# Substitutions in a minibinder against a Stenotrophomonas transcriptional regulator

The target is a transcriptional regulator from Stenotrophomonas.

Target sequence: MLDNAQTDPTPSSTPPDAAGNTAHKTTFELLELAARFRHPAAVAALLEACIIESNGDAQIIARTLAAIVHAQGVRDFSQRSGVSCRQLRRELTGRRPAQFATVLQVTRTLGLSLHLTATGRDG

Starting minibinder: DEDDFDDELRDLLKLAISFLKALERELIERGMYELAEQVDEFRKEMERRLESNGIDDPDFVEALSTFFRGFFRIYLQIERAERRKR

Backbone model:
């Protein structure tokens, strides 16, 4: 059915062509590179930037946390945080909303403290 | 111990410089030349600081904040542009 010739059937052409436009880094690969900054100050800066620039988007924040946890090693992170690998994957992939307690455990394991600043509006 | 901290800061700076080069290349490929120039200028500033070894911990932490805020702003623009190509 999909391989009929008229407009296009492309079972042989998987979505990227053989010469595809995958010669440069994907946006996901760029995020993974940023997540390799393991110093707690760099992790804090990345997370804070994510929150500010995404305007507090919970899905983008969770994906950024997932990239950081993945870059540190999910198994090692699970042992250090006391949060199971299964729970980390479920809550940070966006399949289920992350519980606030999990976010606190993750940020503490990353060496971070959460503080609140009143949003004074954009002035 | 403080020498170890300075080595960590130096390694972070080298990684940031390498990352800024990759980001500039991606911006040029996408035709975002004004942003690429801003990234190039920031990279040159980071290289000057690495050569001098004059970055103190507080100055480097603030530079990291500026770096990642700029990165994430650009990252979101790249992701939006990639969605339009598809």
């Amino acid at each position: 059915m999909l391989d009929n010739a008229q407009t296009d059937p492309t079972p042989s052409s998987t979505p990227p062509d053989a010469a595809g436009n995958t010669a440069h880094k994907t946006t996901f690969e760029l995020l993974e590179l940023a997540a390799r900054f393991r110093h707690p100050a760099a992790v804090a800066a990345l997370l804070e930037a994510c929150i500010i620039e995404s305007n507090g988007d919970a899905q983008i924040i969770a994906r950024t946390l997932a990239a950081i946890v993945h870059a540190q090693g999910v198994r090692d992170f699970s042992q250090r945080s006391g949060v199971s690998c299964r729970q980390l994957r479920r809550e940070l992939t966006g399949r289920r909303p992350a519980q606030f307690a999990t976010v606190l455990q993750v940020t503490r394991t990353l060496g971070l403290s959460l503080h609140l600043t009143a949003t004074g509006r954009d002035g | 111990d403080e020498d170890d901290f300075d080595d960590e800061l130096r390694d972070l700076l080298k990684l940031a410089i390498s990352f800024l080069k990759a980001l500039e290349r991606e911006l040029i490929e996408r035709g975002m030349y004004e942003l690429a120039e801003q990234v190039d200028e920031f990279r040159k500033e980071m290289e000057r600081r690495l050569e001098s070894n004059g970055i103190d911990d507080p100055d480097f932490v603030e530079a990291l904040s500026t770096f990642f805020r700029g990165f994430f702003r650009i990252y979101l623009q790249i992701e939006r542009a990639e969605r339009r190509k598809r």

Every structure described here, and every gain, loss or lack of change, is computed rather than measured.

## F71L and F72H

Making F71L and F72H together in the binder's third helix gives a far poorer predicted binder. In the starting design, Phe71 lies against target Leu30, Ala34 and Leu46, while Phe72 nestles among target Leu31, Leu46, Ala49, Cys50, Glu53 and Thr64. The variant cannot be placed reliably. Smaller or more polar side chains probably suit this largely hydrophobic surface poorly, though the two effects cannot be separated.

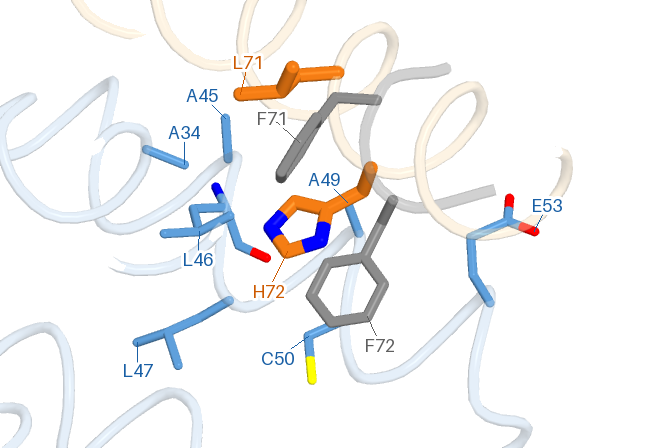
F71L and F72H laid onto the earlier pose, with old side chains gray, new ones orange and target residues, including Ala34, Leu46 and Glu53, blue. Each close-up shows one of several predicted models, with close polar atoms joined by dashes; the text counts only contacts that most of the models share.

## F68A

On its own, F68A leaves predicted binding about the same. The ring of this third-helix residue covers target Phe37, Ala42, Ala45 and Leu46, whereas alanine reaches only Ala45. The contacts do not explain why that loss is tolerated. The starting design remains the best so far.

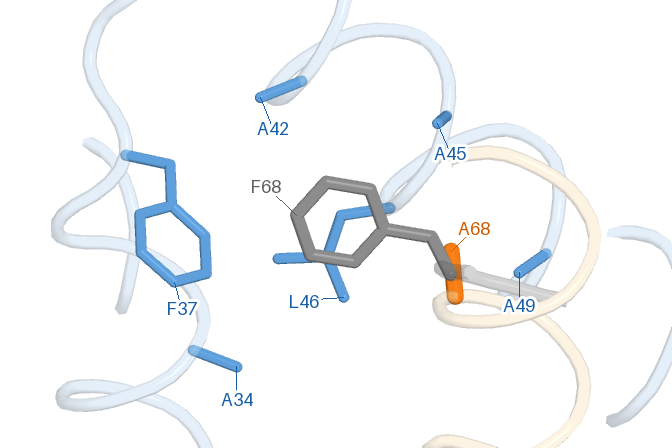
F68A beside target Phe37, Ala42, Ala45 and Leu46.

## E26K and F68A

Pairing E26K, in the first helix, with F68A is expected to hurt. Binder Glu26 touches target His24 and hydrogen-bonds to the backbone of target Lys25; lysine finds no lasting partner. Ala68 again reaches only target Ala45, and the binder shifts. Since F68A alone is neutral, the cost probably comes from E26K or from loosening both sites at once.

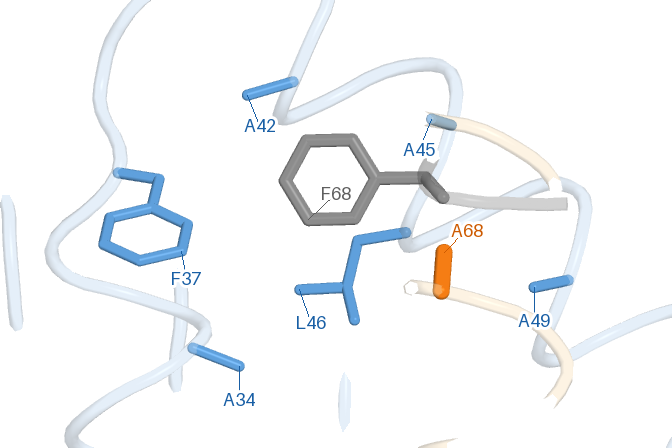
F68A, made alongside E26K, near target Phe37, Ala45 and Leu46.

## Y75T

With Y75T in the third helix, the modelled interaction gets weaker. Tyrosine spans target Thr27 and Leu31, but threonine keeps only Thr27, probably because it is too short to cover the leucine. Contacts also rearrange elsewhere, with binder Arg73 no longer packing against target Glu53.

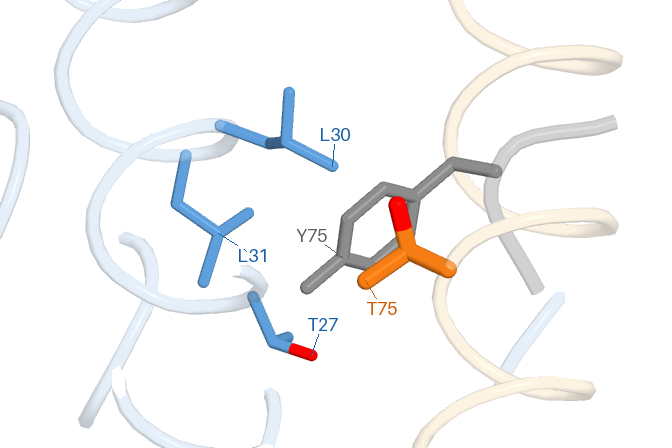
Y75T with target Thr27, Leu30 and Leu31.

## F72R and E79P

The design carrying F72R and E79P is predicted to bind far worse, and no dependable model of its complex emerges. Arginine brings a charge to the mostly nonpolar site of binder Phe72. Binder Glu79 only grazes target Thr27, but proline there could distort the third helix. Either could be responsible.

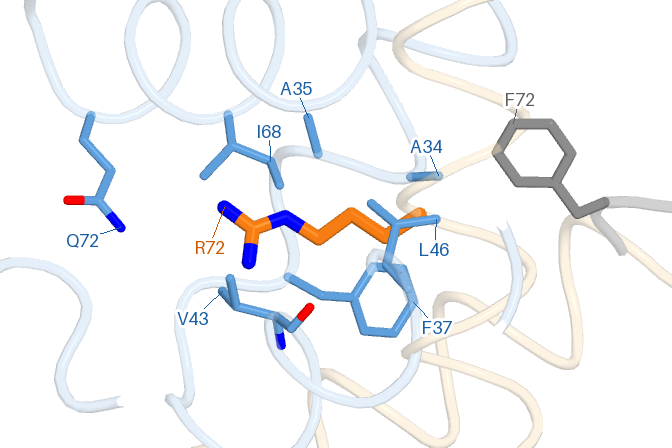
F72R laid onto the earlier pose, with target Ala34, Phe37, Val43 and Leu46.

## L76K

L76K makes a poorer predicted binder. Leu76, on the third helix, rests against target Glu53 and Ser54. Lysine trades that packing for a hydrogen bond to the Glu53 backbone, without forming a salt bridge. Snug contact appears to be worth more here than a positive charge near the acid.

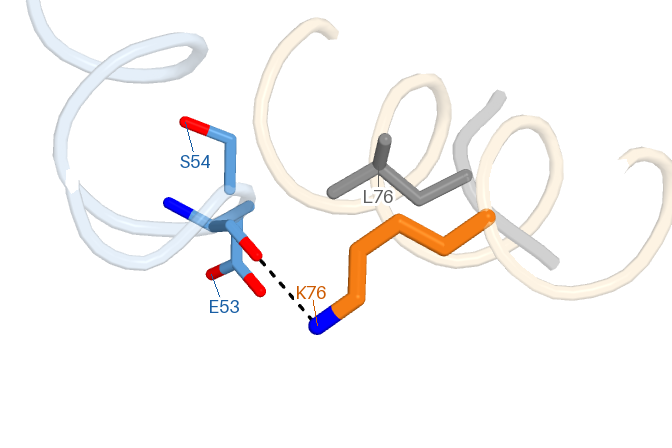
L76K next to target Glu53 and Ser54.

## E26W and E82R

Together, E26W and E82R make little difference to predicted binding. Trp26 gives up glutamate's contacts with target His24 and Lys25 and lies against target Thr26 and Leu30 instead. Near the binder's C-terminus, Arg82 touches target Ala23 where glutamate touches target Thr27. New packing may offset what is lost, and neither substitution is kept.

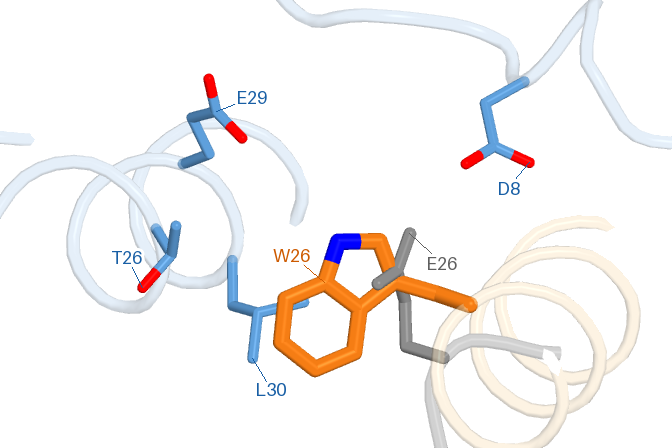
E26W near target Thr26, Glu29 and Leu30, with the old binder laid onto the new pose.

## F68M and I78Y

Combining F68M with I78Y weakens the modelled interaction. Met68 holds target Ala45 and Leu46 but misses Phe37 and Ala42. Tyr78 settles against target Thr27, whereas isoleucine only brushes target Thr27 and Leu30. A flexible methionine may replace the broad ring poorly, but the tyrosine could also contribute.

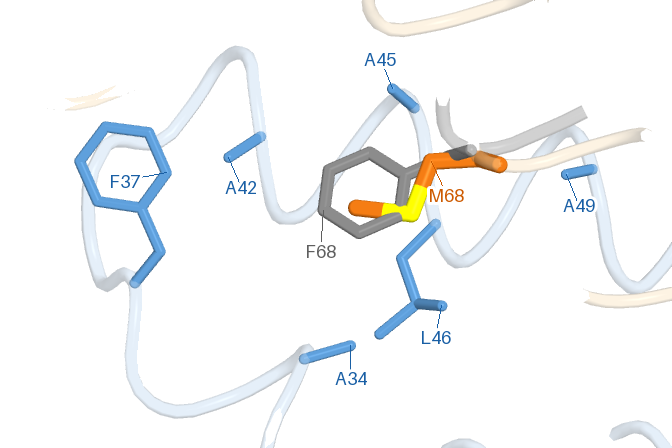
F68M among target Phe37, Ala42, Ala45 and Leu46.

## Y75F

Y75F is expected neither to help nor to hurt, and is not carried forward. Phenylalanine meets target Thr27 and Leu31 just as tyrosine does, suggesting that the hydroxyl adds little in this setting.

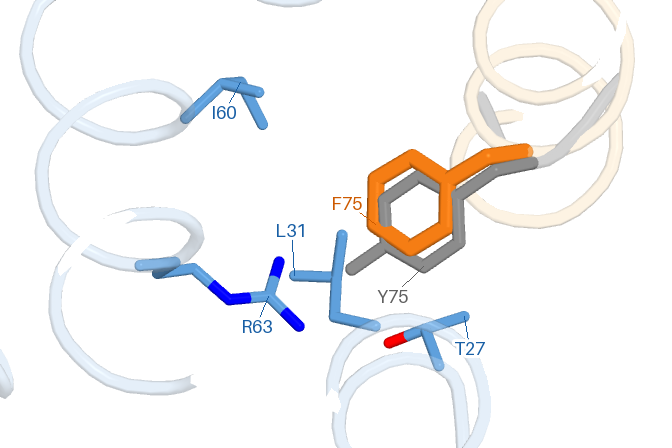
Y75F with target Thr27, Leu31, Ile60 and Arg63.

## F68V and F72Q

With F68V and F72Q, the modelled interaction becomes much weaker. The binder's placement is too uncertain to read new contacts. Both rings that meet target Leu46 are gone, replaced by a short side chain and a polar one, which plausibly strips away much of the hydrophobic contact.

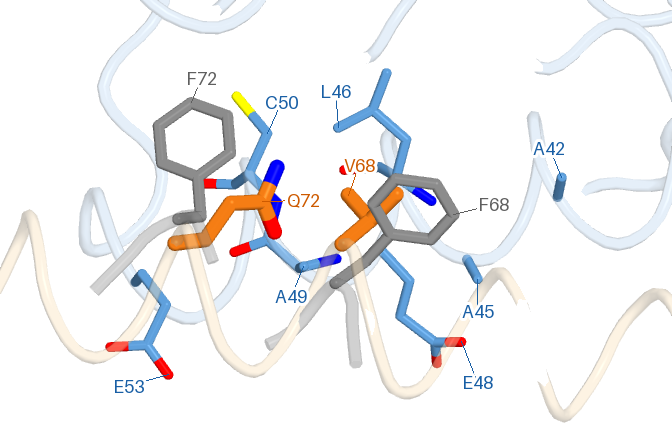
F68V and F72Q laid onto the earlier pose, near target Ala45, Leu46, Ala49 and Glu53.

## F72W

F72W is expected to hurt. Tryptophan keeps all of phenylalanine's partners, adds target Ile60 and hydrogen-bonds to the backbone of target Leu46. These contacts do not account for the result; perhaps the larger ring fits the site less comfortably.

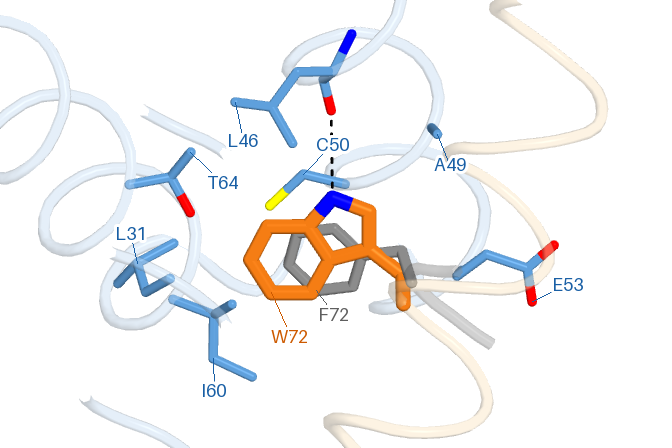
F72W surrounded by target Leu31, Leu46, Cys50, Ile60 and Thr64.

## F68A and Y75F

The design combining F68A and Y75F is predicted to bind worse, although each alone is neutral. Ala68 retains only target Ala45, and Phe75 still meets target Thr27 and Leu31. With nothing new in the contacts, one possibility is that two small costs add up.

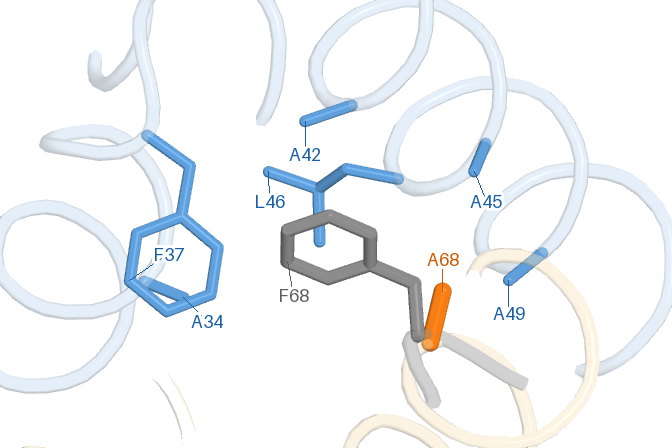
F68A, made alongside Y75F, facing target Phe37, Ala45 and Leu46.

## Y75K

Predicted binding is essentially unchanged by Y75K. Lysine touches both target Thr27 and Leu31, presumably because its long aliphatic stem supplies the reach that threonine lacks. The binder shifts, bringing its Leu9 and Leu12 onto target Phe37 in place of its Ala16. The starting design is still the best so far.

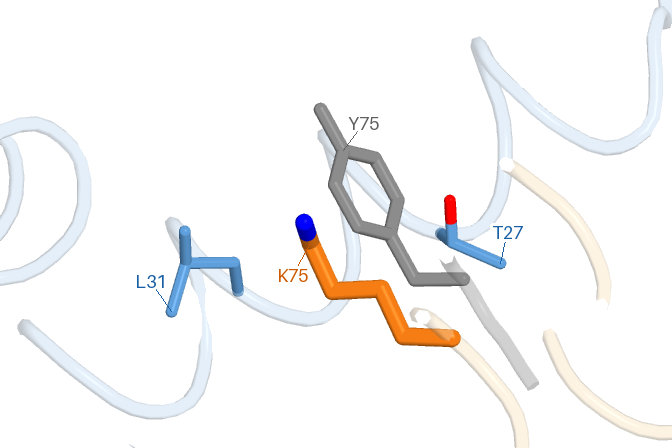
Y75K beside target Thr27 and Leu31, with the old binder laid onto the new pose.

## E82D

E82D gives a far better predicted binder and becomes the best design so far. Near the end of the third helix, Glu82 leans on target Thr27, while aspartate, with the same charge and one less methylene, hardly reaches it. This small withdrawal does not explain so large a gain.

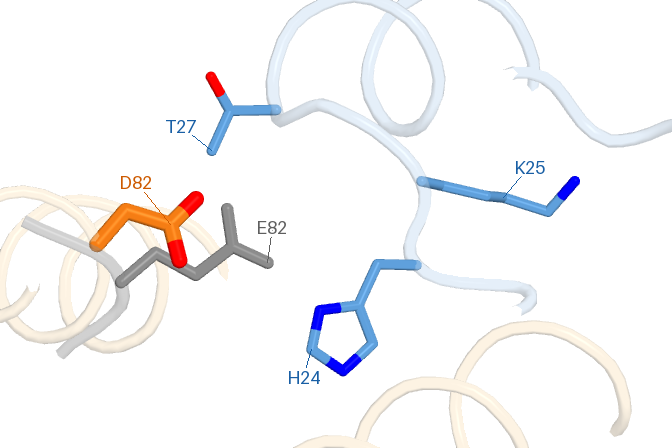
E82D near target His24, Lys25 and Thr27.

## L12I and L15D

Added to E82D, the first-helix pair L12I and L15D is expected to help. Ile12 keeps leucine's contact with target His39. Asp15 stays against target Phe37 and adds a salt bridge to target Arg38 and a hydrogen bond to its backbone. Binder Glu8 and Asp11 also pick up target His39 and Arg38, respectively. An acid plausibly suits this arginine-bearing loop, but neither substitution is tested alone. Both are carried forward.

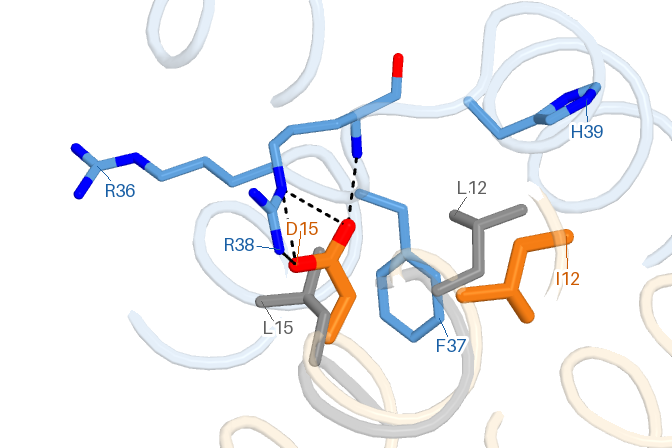
L12I and L15D alongside target Arg36, Phe37, Arg38 and His39.

## F68A on top of L12I, L15D and E82D

In this background, F68A weakens the modelled interaction. Phe68 now contacts target Ala34, Phe37, Ala42, Ala45 and Leu46, and alanine keeps only Ala45. Binder Asp15 also loses its hydrogen bond to the target Arg38 backbone, and binder Phe71 leaves target Leu30. A substitution tolerated in one design can evidently be costly in a close relative.

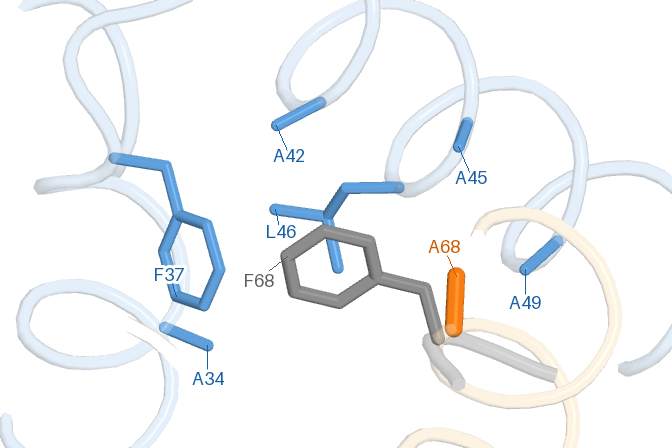
F68A with target Ala34, Phe37, Ala42, Ala45 and Leu46.

## F68L

The F68L design is predicted to bind far worse than the best design so far. Of the ring's partners, leucine retains only target Ala45 and Leu46. The binder moves, taking its Glu8 and Ile12 off target His39 and its Asp11 off target Arg38. Lost bulk cannot be the whole reason, since alanine costs less; leucine's branched shape may force a less favorable seating.

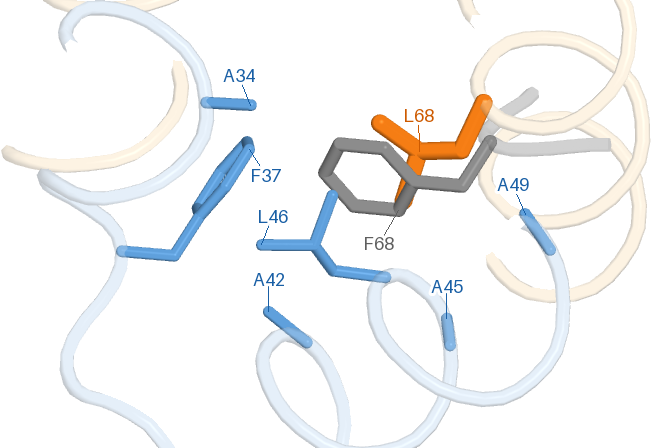
F68L facing target Phe37, Ala42, Ala45 and Leu46.

## F67Y

With F67Y in the third helix, the modelled interaction gets stronger, and the substitution is kept. Phe67 touches target Phe37, whereas tyrosine has no persistent target contact. The first helix resettles: binder Phe5 and Leu9 gain target His39, and binder Ile12 gains target Phe37. Binder Asp11 and Asp15 let go of target Arg38, so that salt bridge appears dispensable. The benefit may be indirect, arising from this repacking.

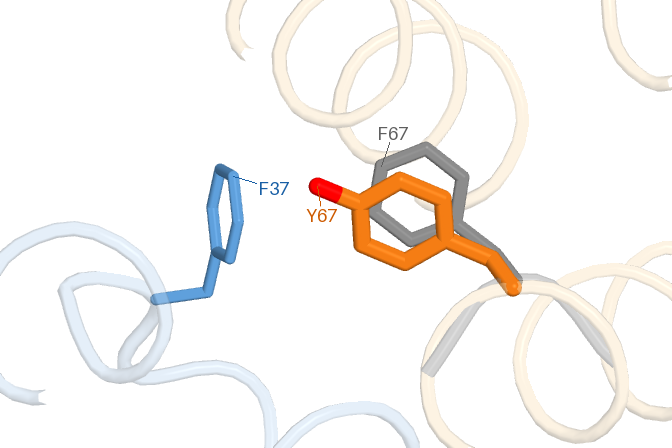
F67Y and target Phe37.

## The resulting design and what the target wants

The best design overall carries L12I, L15D, F67Y and E82D. It is predicted to bind far better than the start, and its interface is modelled with confidence.

Final sequence: DEDDFDDELRDILKDAISFLKALERELIERGMYELAEQVDEFRKEMERRLESNGIDDPDFVEALSTYFRGFFRIYLQIERADRRKR

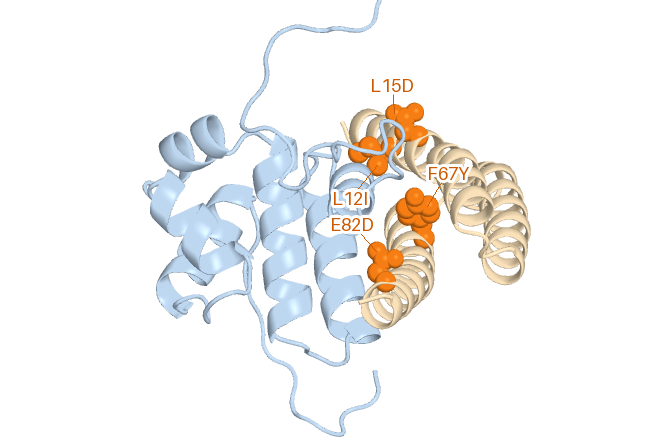
The whole final complex, with the target pale blue, the binder pale orange and the substituted side chains as orange spheres.

The predictions favor an aromatic core on the binder's third helix, with Phe68, Phe71 and Phe72 covering the target's hydrophobic face around Leu31, Ala34 and Leu46. Nothing tried improves on phenylalanine at 68 or 72, while 71 is never changed alone. Beside this core, binder position 75 appears to need a side chain long enough to reach target Leu31, and 76 does better with leucine than lysine. Binder Arg69 and Arg73 form salt bridges with target Glu53, although neither is varied.

At the edges, the predictions favor aspartate at binder position 82, tyrosine at 67, and Ile12 paired with Asp15 against the target loop from Arg36 to His39. They argue against leucine at binder position 68, tryptophan at 72 and threonine at 75. Polar or charged residues at 72 and proline at 79 also look risky, though they appear only in pairs. Alanine at 68 is best avoided too: it is neutral in the starting design, but every other design that carries it is a poorer predicted binder than its parent.